A binder at this site on Kazachstania ureidoglycolate lyase faced a mixed chemical problem: covering exposed leucine, proline and aromatic side chains while accommodating the charged and polar groups around them. Every structure and binding outcome here was computed, and none was measured.

Target sequence: MQLVAEYISKESFLPYGWVISPDDEIGQLSKENKPFFRNANQGSAIKISAVSDVQNTSTELVPNLNIFRCFTKGIITSNSELVIDVPALEKHPNSSQTFIPVGVKSIDISHIVVTALPHQLKSNEPDLNTLKAFICRGNQSVTYGKGIWHAPMIAVAMDKNRSYVDFTVLIYEVNDSEHPELNCVEQYYKDPHKILVSKNGGL

Starting minibinder, 81 residues: MELEYTEDVDENVERIIELMEEYIAEGSEVLYDSDNRDQLRRAMAYVLFYATAEQRERAEELLDRLGGYERYIDALRALLR

Here is the predicted structure of the unmutated complex.
């Protein structure tokens, strides 16, 4: 498929999961004229609770914190936009998965999230009618809901000043290196999905 | 109770409406169960992608009648608008 990426929001992403973003949450408080509501640590912090669910539906999985170093992808067009090929989607049937970018400025485009809902009738296929691409900035972490199809994480650099983005990743998984398929179901596309990324979010 | 979806969109939406009515009847603690939240999110995603405008309006009206866990319900209302 061909998709134009749009800037992520917690509302637009909710079919697929959650956005964890201090800037988004604090920005909402500012619109409500409630900046600097310091409700934690004896007034030295703002705590915003329950911004994401974390899901595990199997007694055999254990929680892991992993590091992903994702190397940047995409080919710059003559219009100074990125084109990214997505040849695979994957899902984790029994666990949510949270990606937290590290070392990218909050205003910089950091990563592209490509997601789809599971097909209602075909248990190991994404519903490609629901396939969407999201632009994420350095202060926007995501949690994929359990069983949500997604591309392997896509790091980008619009100004070419980095070659990777590091992520802290939370997932419940089986620690069995001989059977990685127990944690992940994959689908491959001979004709890759193509994602167009622009700084204006496809306006 | 888990929804089972078929290829009949209208039937699926009616099952979703029935689920939401059951959640309303259960009361304000129903959405503190994470499995119930996940099922409702899946149902509202289905409505977003496949339901008619009339069916979506029905789902929005039922969201206004759900209680508890207001942050989550508010996000689902925003999703359907």
């Amino acid at each position: 498929m061909q998709l134009v990426a749009e800037y992520i929001s917690k509302e637009s992403f909710l079919p697929y999961g959650w956005v964890i973003s201090p800037d988004d949450e604090i920005g909402q408080l500012s619109k409500e004229n409630k900046p600097f509501f310091r409700n934690a640590n004896q007034g030295s912090a703002i705590k915003i609770s329950a911004v994401s669910d974390v899901q595990n539906t199997s007694t055999e999985l254990v929680p892991n914190l992993n590091i992903f170093r994702c190397f940047t992808k995409g080919i710059i067009t003559s219009n100074s936009e990125l084109v990214i090929d997505v040849p695979a989607l994957e899902k984790h049937p029994n666990s949510s998965q949270t990606f937290i970018p590290v070392g990218v400025k909050s205003i910089d485009i950091s990563h592209i999230v490509v997601t789809a809902l599971p097909h209602q009738l075909k248990s190991n296929e994404p519903d490609l009618n629901t396939l969407k691409a999201f632009i994420c900035r350095g202060n926007q972490s995501v949690t994929y809901g359990k069983g949500i199809w997604h591309a392997p994480m896509i790091a980008v650099a619009m100004d070419k000043n980095r070659s990777y983005v590091d992520f802290t990743v939370l997932i419940y998984e089986v620690n069995d290196s001989e059977h990685p398929e127990l944690n992940c179901v994959e689908q491959y596309y001979k004709d890759p999905h193509k994602i167009l990324v622009s700084k204006n979010g496809g306006l | 109770m888990e929804l089972e979806y078929t290829e009949d969109v209208d039937e699926n939406v009616e099952r979703i409406i029935e689920l939401m009515e059951e959640y309303i009847a259960e009361g304000s603690e129903v959405l503190y169960d994470s499995d119930n939240r996940d099922q409702l999110r899946r149902a509202m995603a289905y409505v977003l992608f496949y339901a008619t405008a009339e069916q979506r309006e029905r789902a929005e009206e039922l969201l206004d009648r759900l209680g508890g866990y207001e942050r989550y319900i508010d996000a689902l209302r925003a999703l359907l608008r």

The binder met the target mainly through helix 2, which ran along the site from R37 to Y50. Helix 4 lay against target E11, L14 and P15, and an N-terminal loop reached target Q120 and L121. Each step made substitutions in the incumbent, the best binder so far, and was compared with it.

## Step 1: positions 49 and 52

F to Y at position 49 with T to S at position 52 left the ranking about level, and neither was kept. On helix 2, Y49 retained contact with target L117 and T130, lost K132 and hydrogen bonded to Y16. The site apparently tolerated a hydroxyl on the ring. Loop position 52 had no persistent target contact in either form.

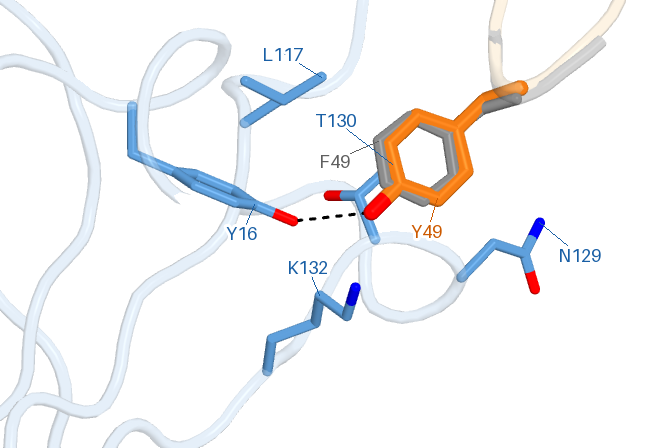
F to Y at position 49, with the old side chain gray, the new one orange, and target Y16, L117, T130 and K132 blue. Throughout, dashed lines are the polar contacts of just the one model drawn; the text goes by what most predictions agree on, which may be fewer bonds.

## Step 2: position 53

A to P at position 53 made little difference to predicted affinity and was not retained. Neither residue engaged the target from this position in helix 3.

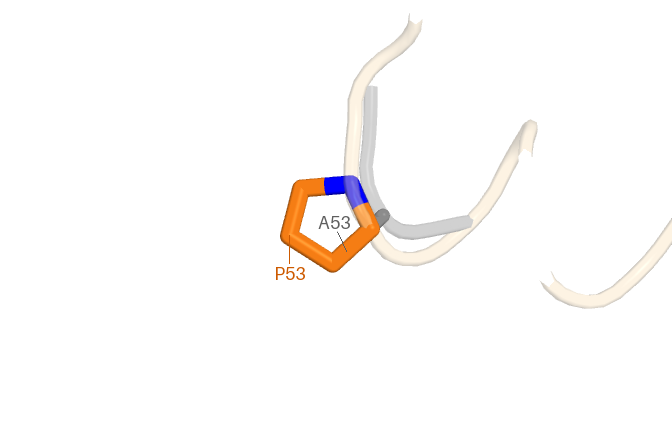
A to P at position 53, with no target residue near enough to draw.

## Step 3: position 49

F to H at position 49 caused a large predicted loss. Of the phenylalanine's target partners, L117, T130 and K132, histidine kept only T130. Its smaller, more polar ring probably covered the leucine poorly.

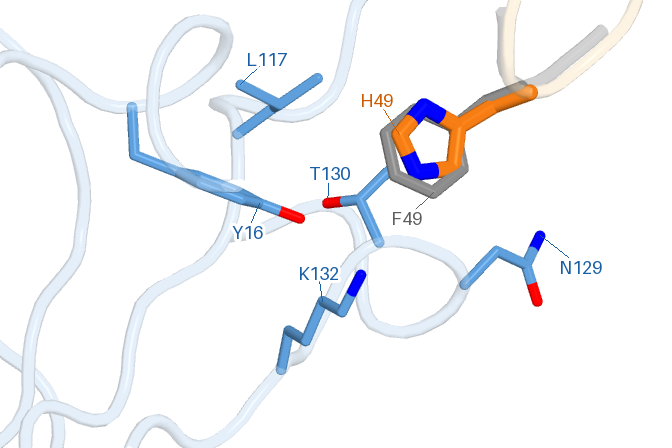
F to H at position 49, beside target L117, T130 and K132.

## Step 4: position 49

With F to R at position 49, the design ranked far worse. Arginine kept target T130 and formed a salt bridge with D127, but left L117 and K132. Among other rearrangements, binder R41 lost target W18, and binder Y50 lost its hydrogen bond to target N129. An ion pair seemed a poor exchange for aromatic packing.

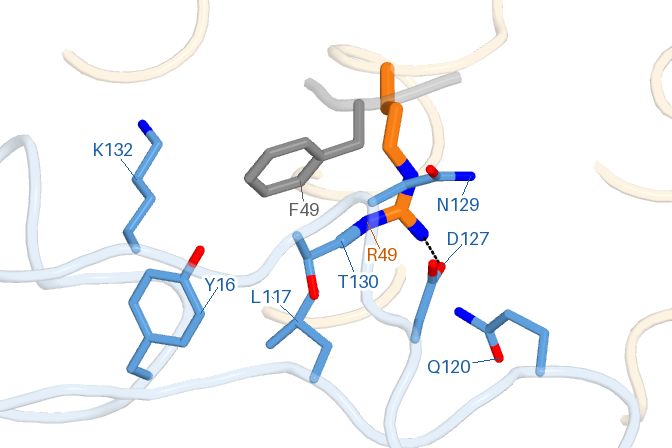
F to R at position 49, with target L117, D127, N129 and T130.

## Step 5: position 42

R to M at position 42 increased predicted affinity, and this variant became the incumbent. The helix 2 arginine had hydrogen bonded to target Q120, whereas methionine lay against target P118 and I148. A flexible, uncharged side chain plausibly suited these nonpolar neighbours better.

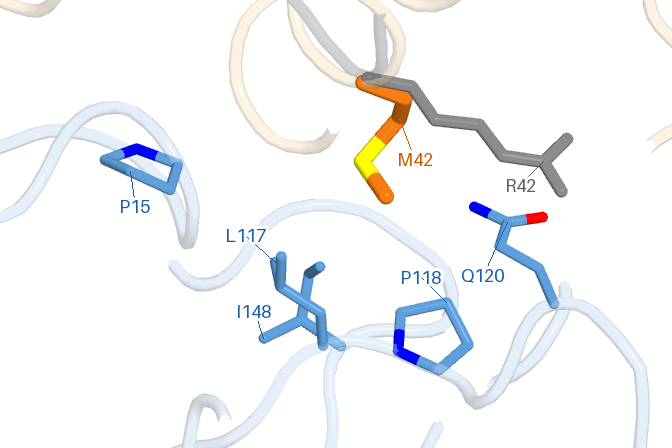
R to M at position 42, among target P118, Q120 and I148.

## Step 6: positions 6 and 41

T to M at position 6 with R to V at position 41 ranked far worse, and the variant could not be placed reliably on the target. In the incumbent, loop residue T6 only grazed target L121, while R41 on helix 2 hydrogen bonded to the backbone of target L14 and P15 and rested against L14 and W18. Valine's side chain cannot make such bonds, a possible cause that this pair did not isolate.

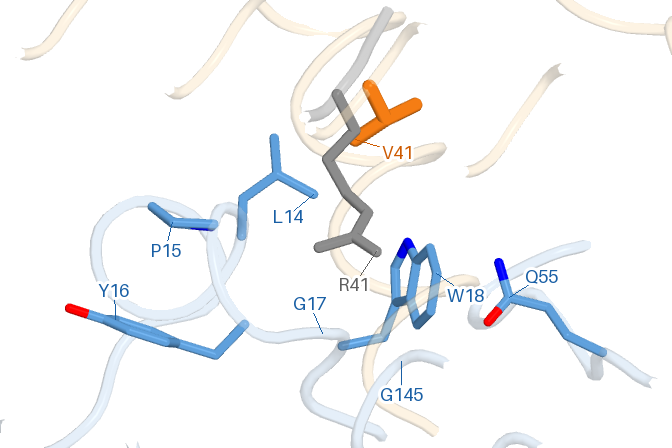
R to V at position 41, overlaid on the incumbent's pose near target L14, P15 and W18.

## Step 7: position 41

Predicted affinity after R to Y at position 41 was far lower. Tyrosine kept a hydrogen bond to the backbone of target L14 but lost the bond to P15 and the packing against L14 and W18. Binder R37, D38 and M42 also lost target D53, Q55 and I148, respectively. A rigid ring with one hydroxyl probably could not replace arginine's flexible chain and multiple donors.

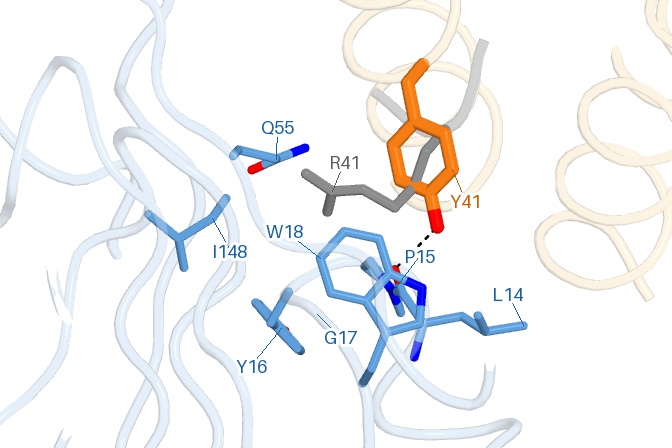
R to Y at position 41, with target L14, P15, W18 and Q55.

## Step 8: positions 37 and 49

R to E at position 37 and F to D at position 49, both on helix 2, gave a large predicted loss and left the binding geometry uncertain. R37 had formed a salt bridge with target D53, which glutamate would be expected to repel. Aspartate put a charge where a ring had covered target L117. Either or both could have been responsible.

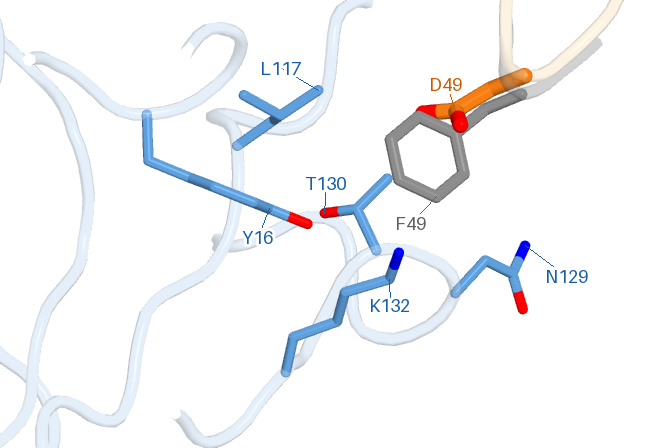
F to D at position 49, overlaid on the incumbent's pose near target L117, T130 and K132.

## Step 9: position 72

Y to L at position 72 ranked about the same, so the incumbent stood. This helix 4 position exchanged marginal contact with target W18 and D53 for packing against L14, while binder F49 lost target K132. The changes may have offset each other.

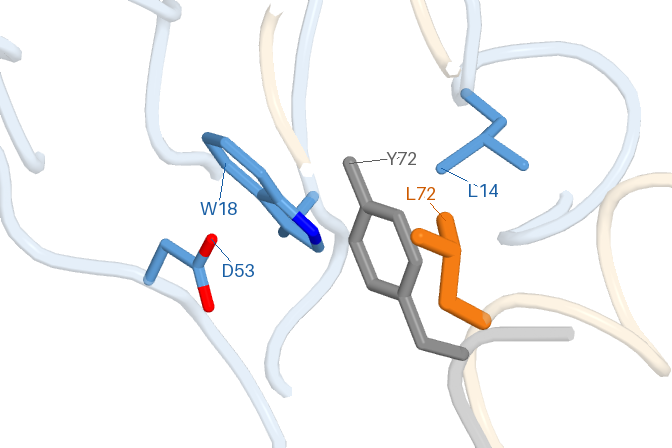
Y to L at position 72, near target L14, W18 and D53.

## Step 10: positions 49 and 79

F to I at position 49 with L to I at position 79 decreased predicted affinity sharply. I49 kept only target T130, as histidine had, while I79 on helix 4 still met target L14 and P15. Binder R41 traded packing against target W18 for P15, and binder R71 lost target A50 and V51. Hydrophobicity alone may have been insufficient at position 49, although the two effects were not separated.

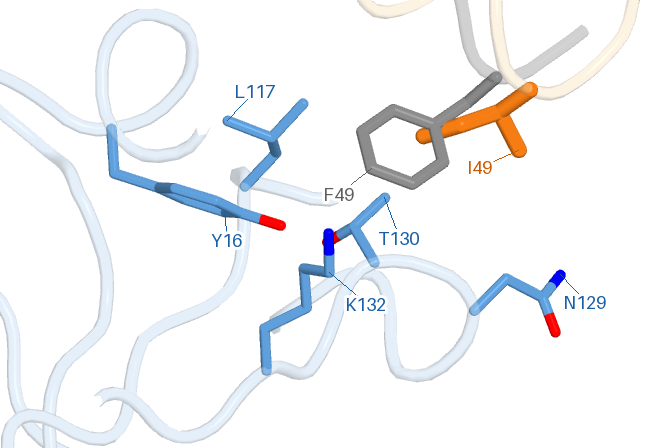
F to I at position 49, beside target L117, T130 and K132.

## Step 11: positions 5 and 35

The variant carrying Y to S at position 5 and D to Y at position 35 ranked worse. Loop residue Y5 had rested against target Q120, whereas serine only brushed target L121. On helix 2, position 35 lost its faint contact with target T57. Removing the loop's ring may have contributed, but was not tested alone.

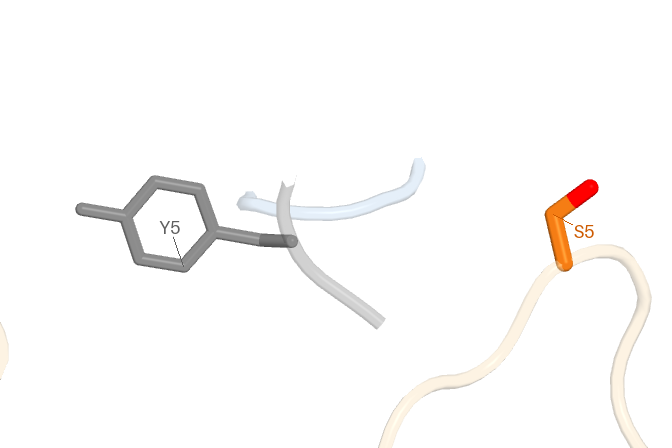
Y to S at position 5, with the old binder overlaid on the new pose and no target residue within drawing range.

## Step 12: position 18

E to A at position 18 left predicted affinity essentially unchanged and was not carried forward. This helix 1 position had no lasting target contact before or after.

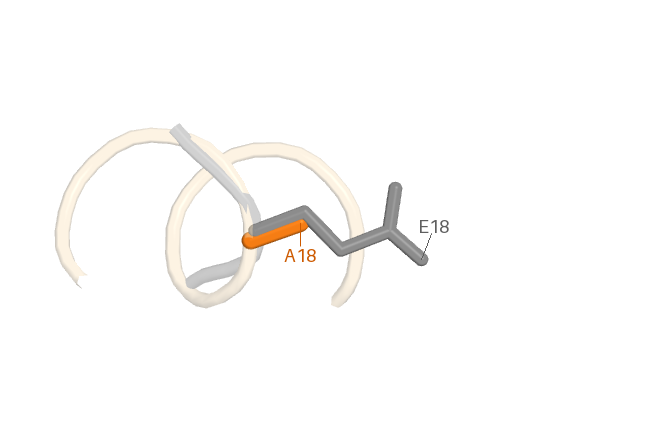
E to A at position 18, with no target residue close enough to show.

## Step 13: positions 6 and 35

T to W at position 6 with D to K at position 35 produced a large predicted loss. W6 skimmed target Q120 instead of L121, and K35 found no consistent partner. Binder Y5 gained packing against target L121, as did binder A45 and Y46 against target L117. The contacts did not explain the loss.

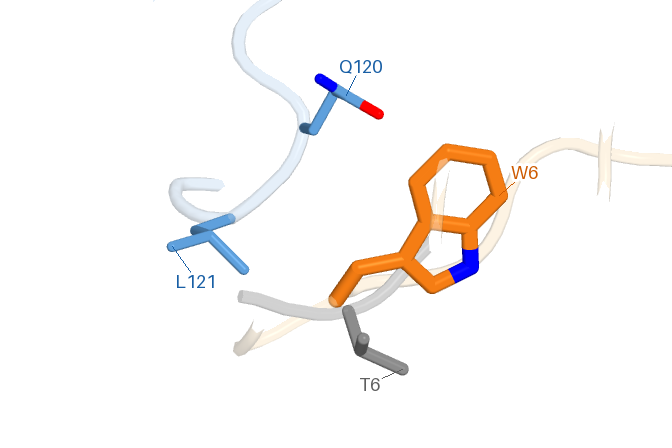
T to W at position 6, near target Q120 and L121.

## Step 14: positions 5 and 7

After Y to M at position 5 and E to I at position 7, predicted affinity was much lower. In the loop, M5 still met target Q120, but I7 lost the glutamate's contact with target L121. Binder A45 and Y46 gained contacts around target L117, while binder F49 lost target K132. These mixed changes offered no clear account of so large a decrease.

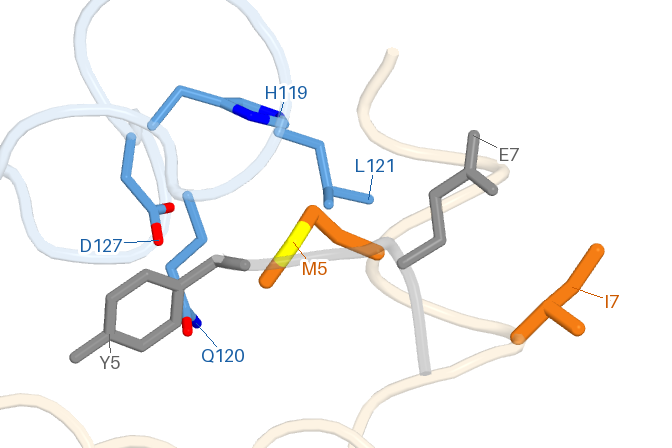
Y to M at position 5 and E to I at position 7, near target Q120 and L121, with the old binder overlaid on the new pose.

## Step 15: positions 38 and 50

D to Y at position 38 with Y to Q at position 50 ranked far worse. On helix 2, D38 had made a hydrogen bond to target Q55 and a salt bridge with K146; tyrosine merely leaned against that lysine. Y50 had hydrogen bonded to target D127 and N129; glutamine scarcely reached the aspartate. Binder R41 and M42 also shed contacts. Broken polar pairings probably mattered, though each substitution's share was unknown.

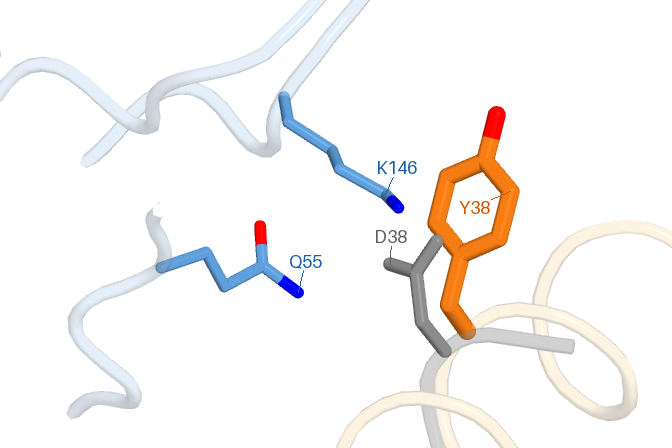
D to Y at position 38, with target Q55 and K146.

## Step 16: position 75

A to L at position 75 brought no appreciable predicted gain or loss, and the incumbent remained. The helix 4 alanine had hardly reached target L14, whereas leucine contacted both K10 and L14. Added packing here apparently counted for little.

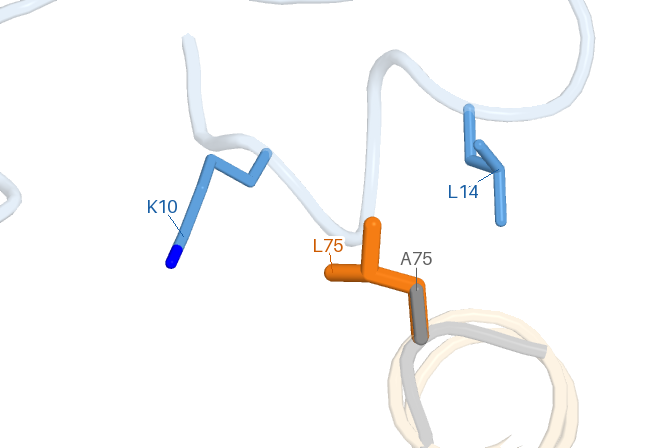
A to L at position 75, beside target K10 and L14.

## Step 17: positions 38 and 41

D to E at position 38 with R to F at position 41 decreased predicted affinity greatly and shifted the pose. E38 kept the salt bridge with target K146 but lost Q55. F41 lay against target P15, without arginine's backbone hydrogen bonds, and binder R37 lost its salt bridge with target D53. The pattern resembled step 7, although the longer acid may also have contributed.

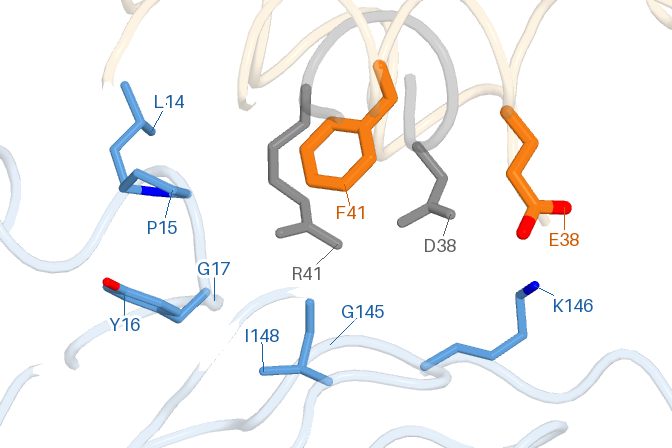
R to F at position 41 and D to E at position 38, with target L14, P15 and K146.

## Step 18: positions 3 and 79

L to I at position 3 with L to M at position 79 yielded a predicted gain, and both were kept. Loop position 3 had no regular target contact in either form. M79 met target L14 and P15, as leucine had, while binder L76 lost target L14. The unbranched methionine may have fitted better, but the contacts did not show why the pair helped, and neither substitution was tested alone.

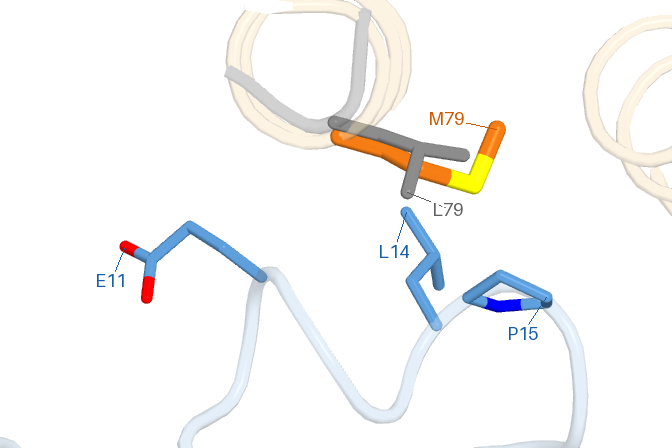
L to M at position 79, near target E11, L14 and P15.

## The resulting design

The step 18 variant was the best overall and ranked far better than the start, with a confidently predicted interface. It carried L to I at position 3, R to M at position 42 and L to M at position 79.

Final sequence: MEIEYTEDVDENVERIIELMEEYIAEGSEVLYDSDNRDQLRMAMAYVLFYATAEQRERAEELLDRLGGYERYIDALRAMLR

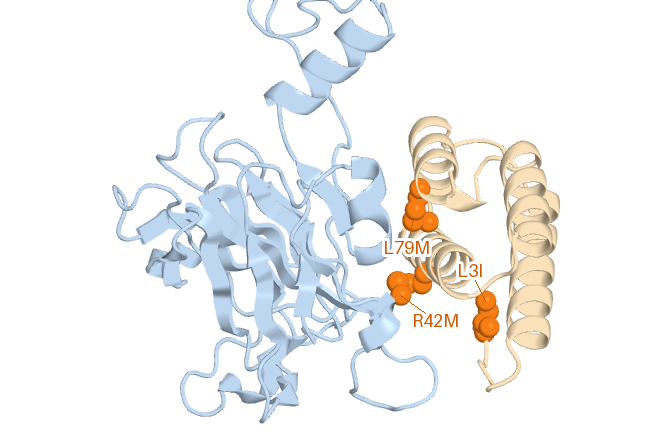
The final complex, with the target pale blue, the binder pale orange and side chains that differ from the start as orange spheres.

The predictions favored an interface carried by helix 2, with nonpolar packing between polar anchors. Position 41 favored arginine, bonding to the backbone of target L14 and P15 and lying against W18. Position 42 favored methionine over arginine beside target L117, P118 and I148. Position 49 favored a six-membered aromatic ring, F or Y, reaching target L117 and T130.

Evidence for the other positions came only from paired substitutions. It supported keeping binder R37 opposite target D53, the short acid D38 opposite target Q55 and K146, and Y50 bonded to target D127 and N129. It also supported retaining binder Y5 and E7 by target Q120 and L121, with methionine at position 79 over target L14 and P15.

The predictions disfavored replacing R41, putting histidine or a charge at position 49, and disturbing the polar anchors. Both variants that replaced binder D35 also ranked worse, for unclear reasons. Additional contacts, such as those of leucine at position 75, did not by themselves ensure higher predicted affinity.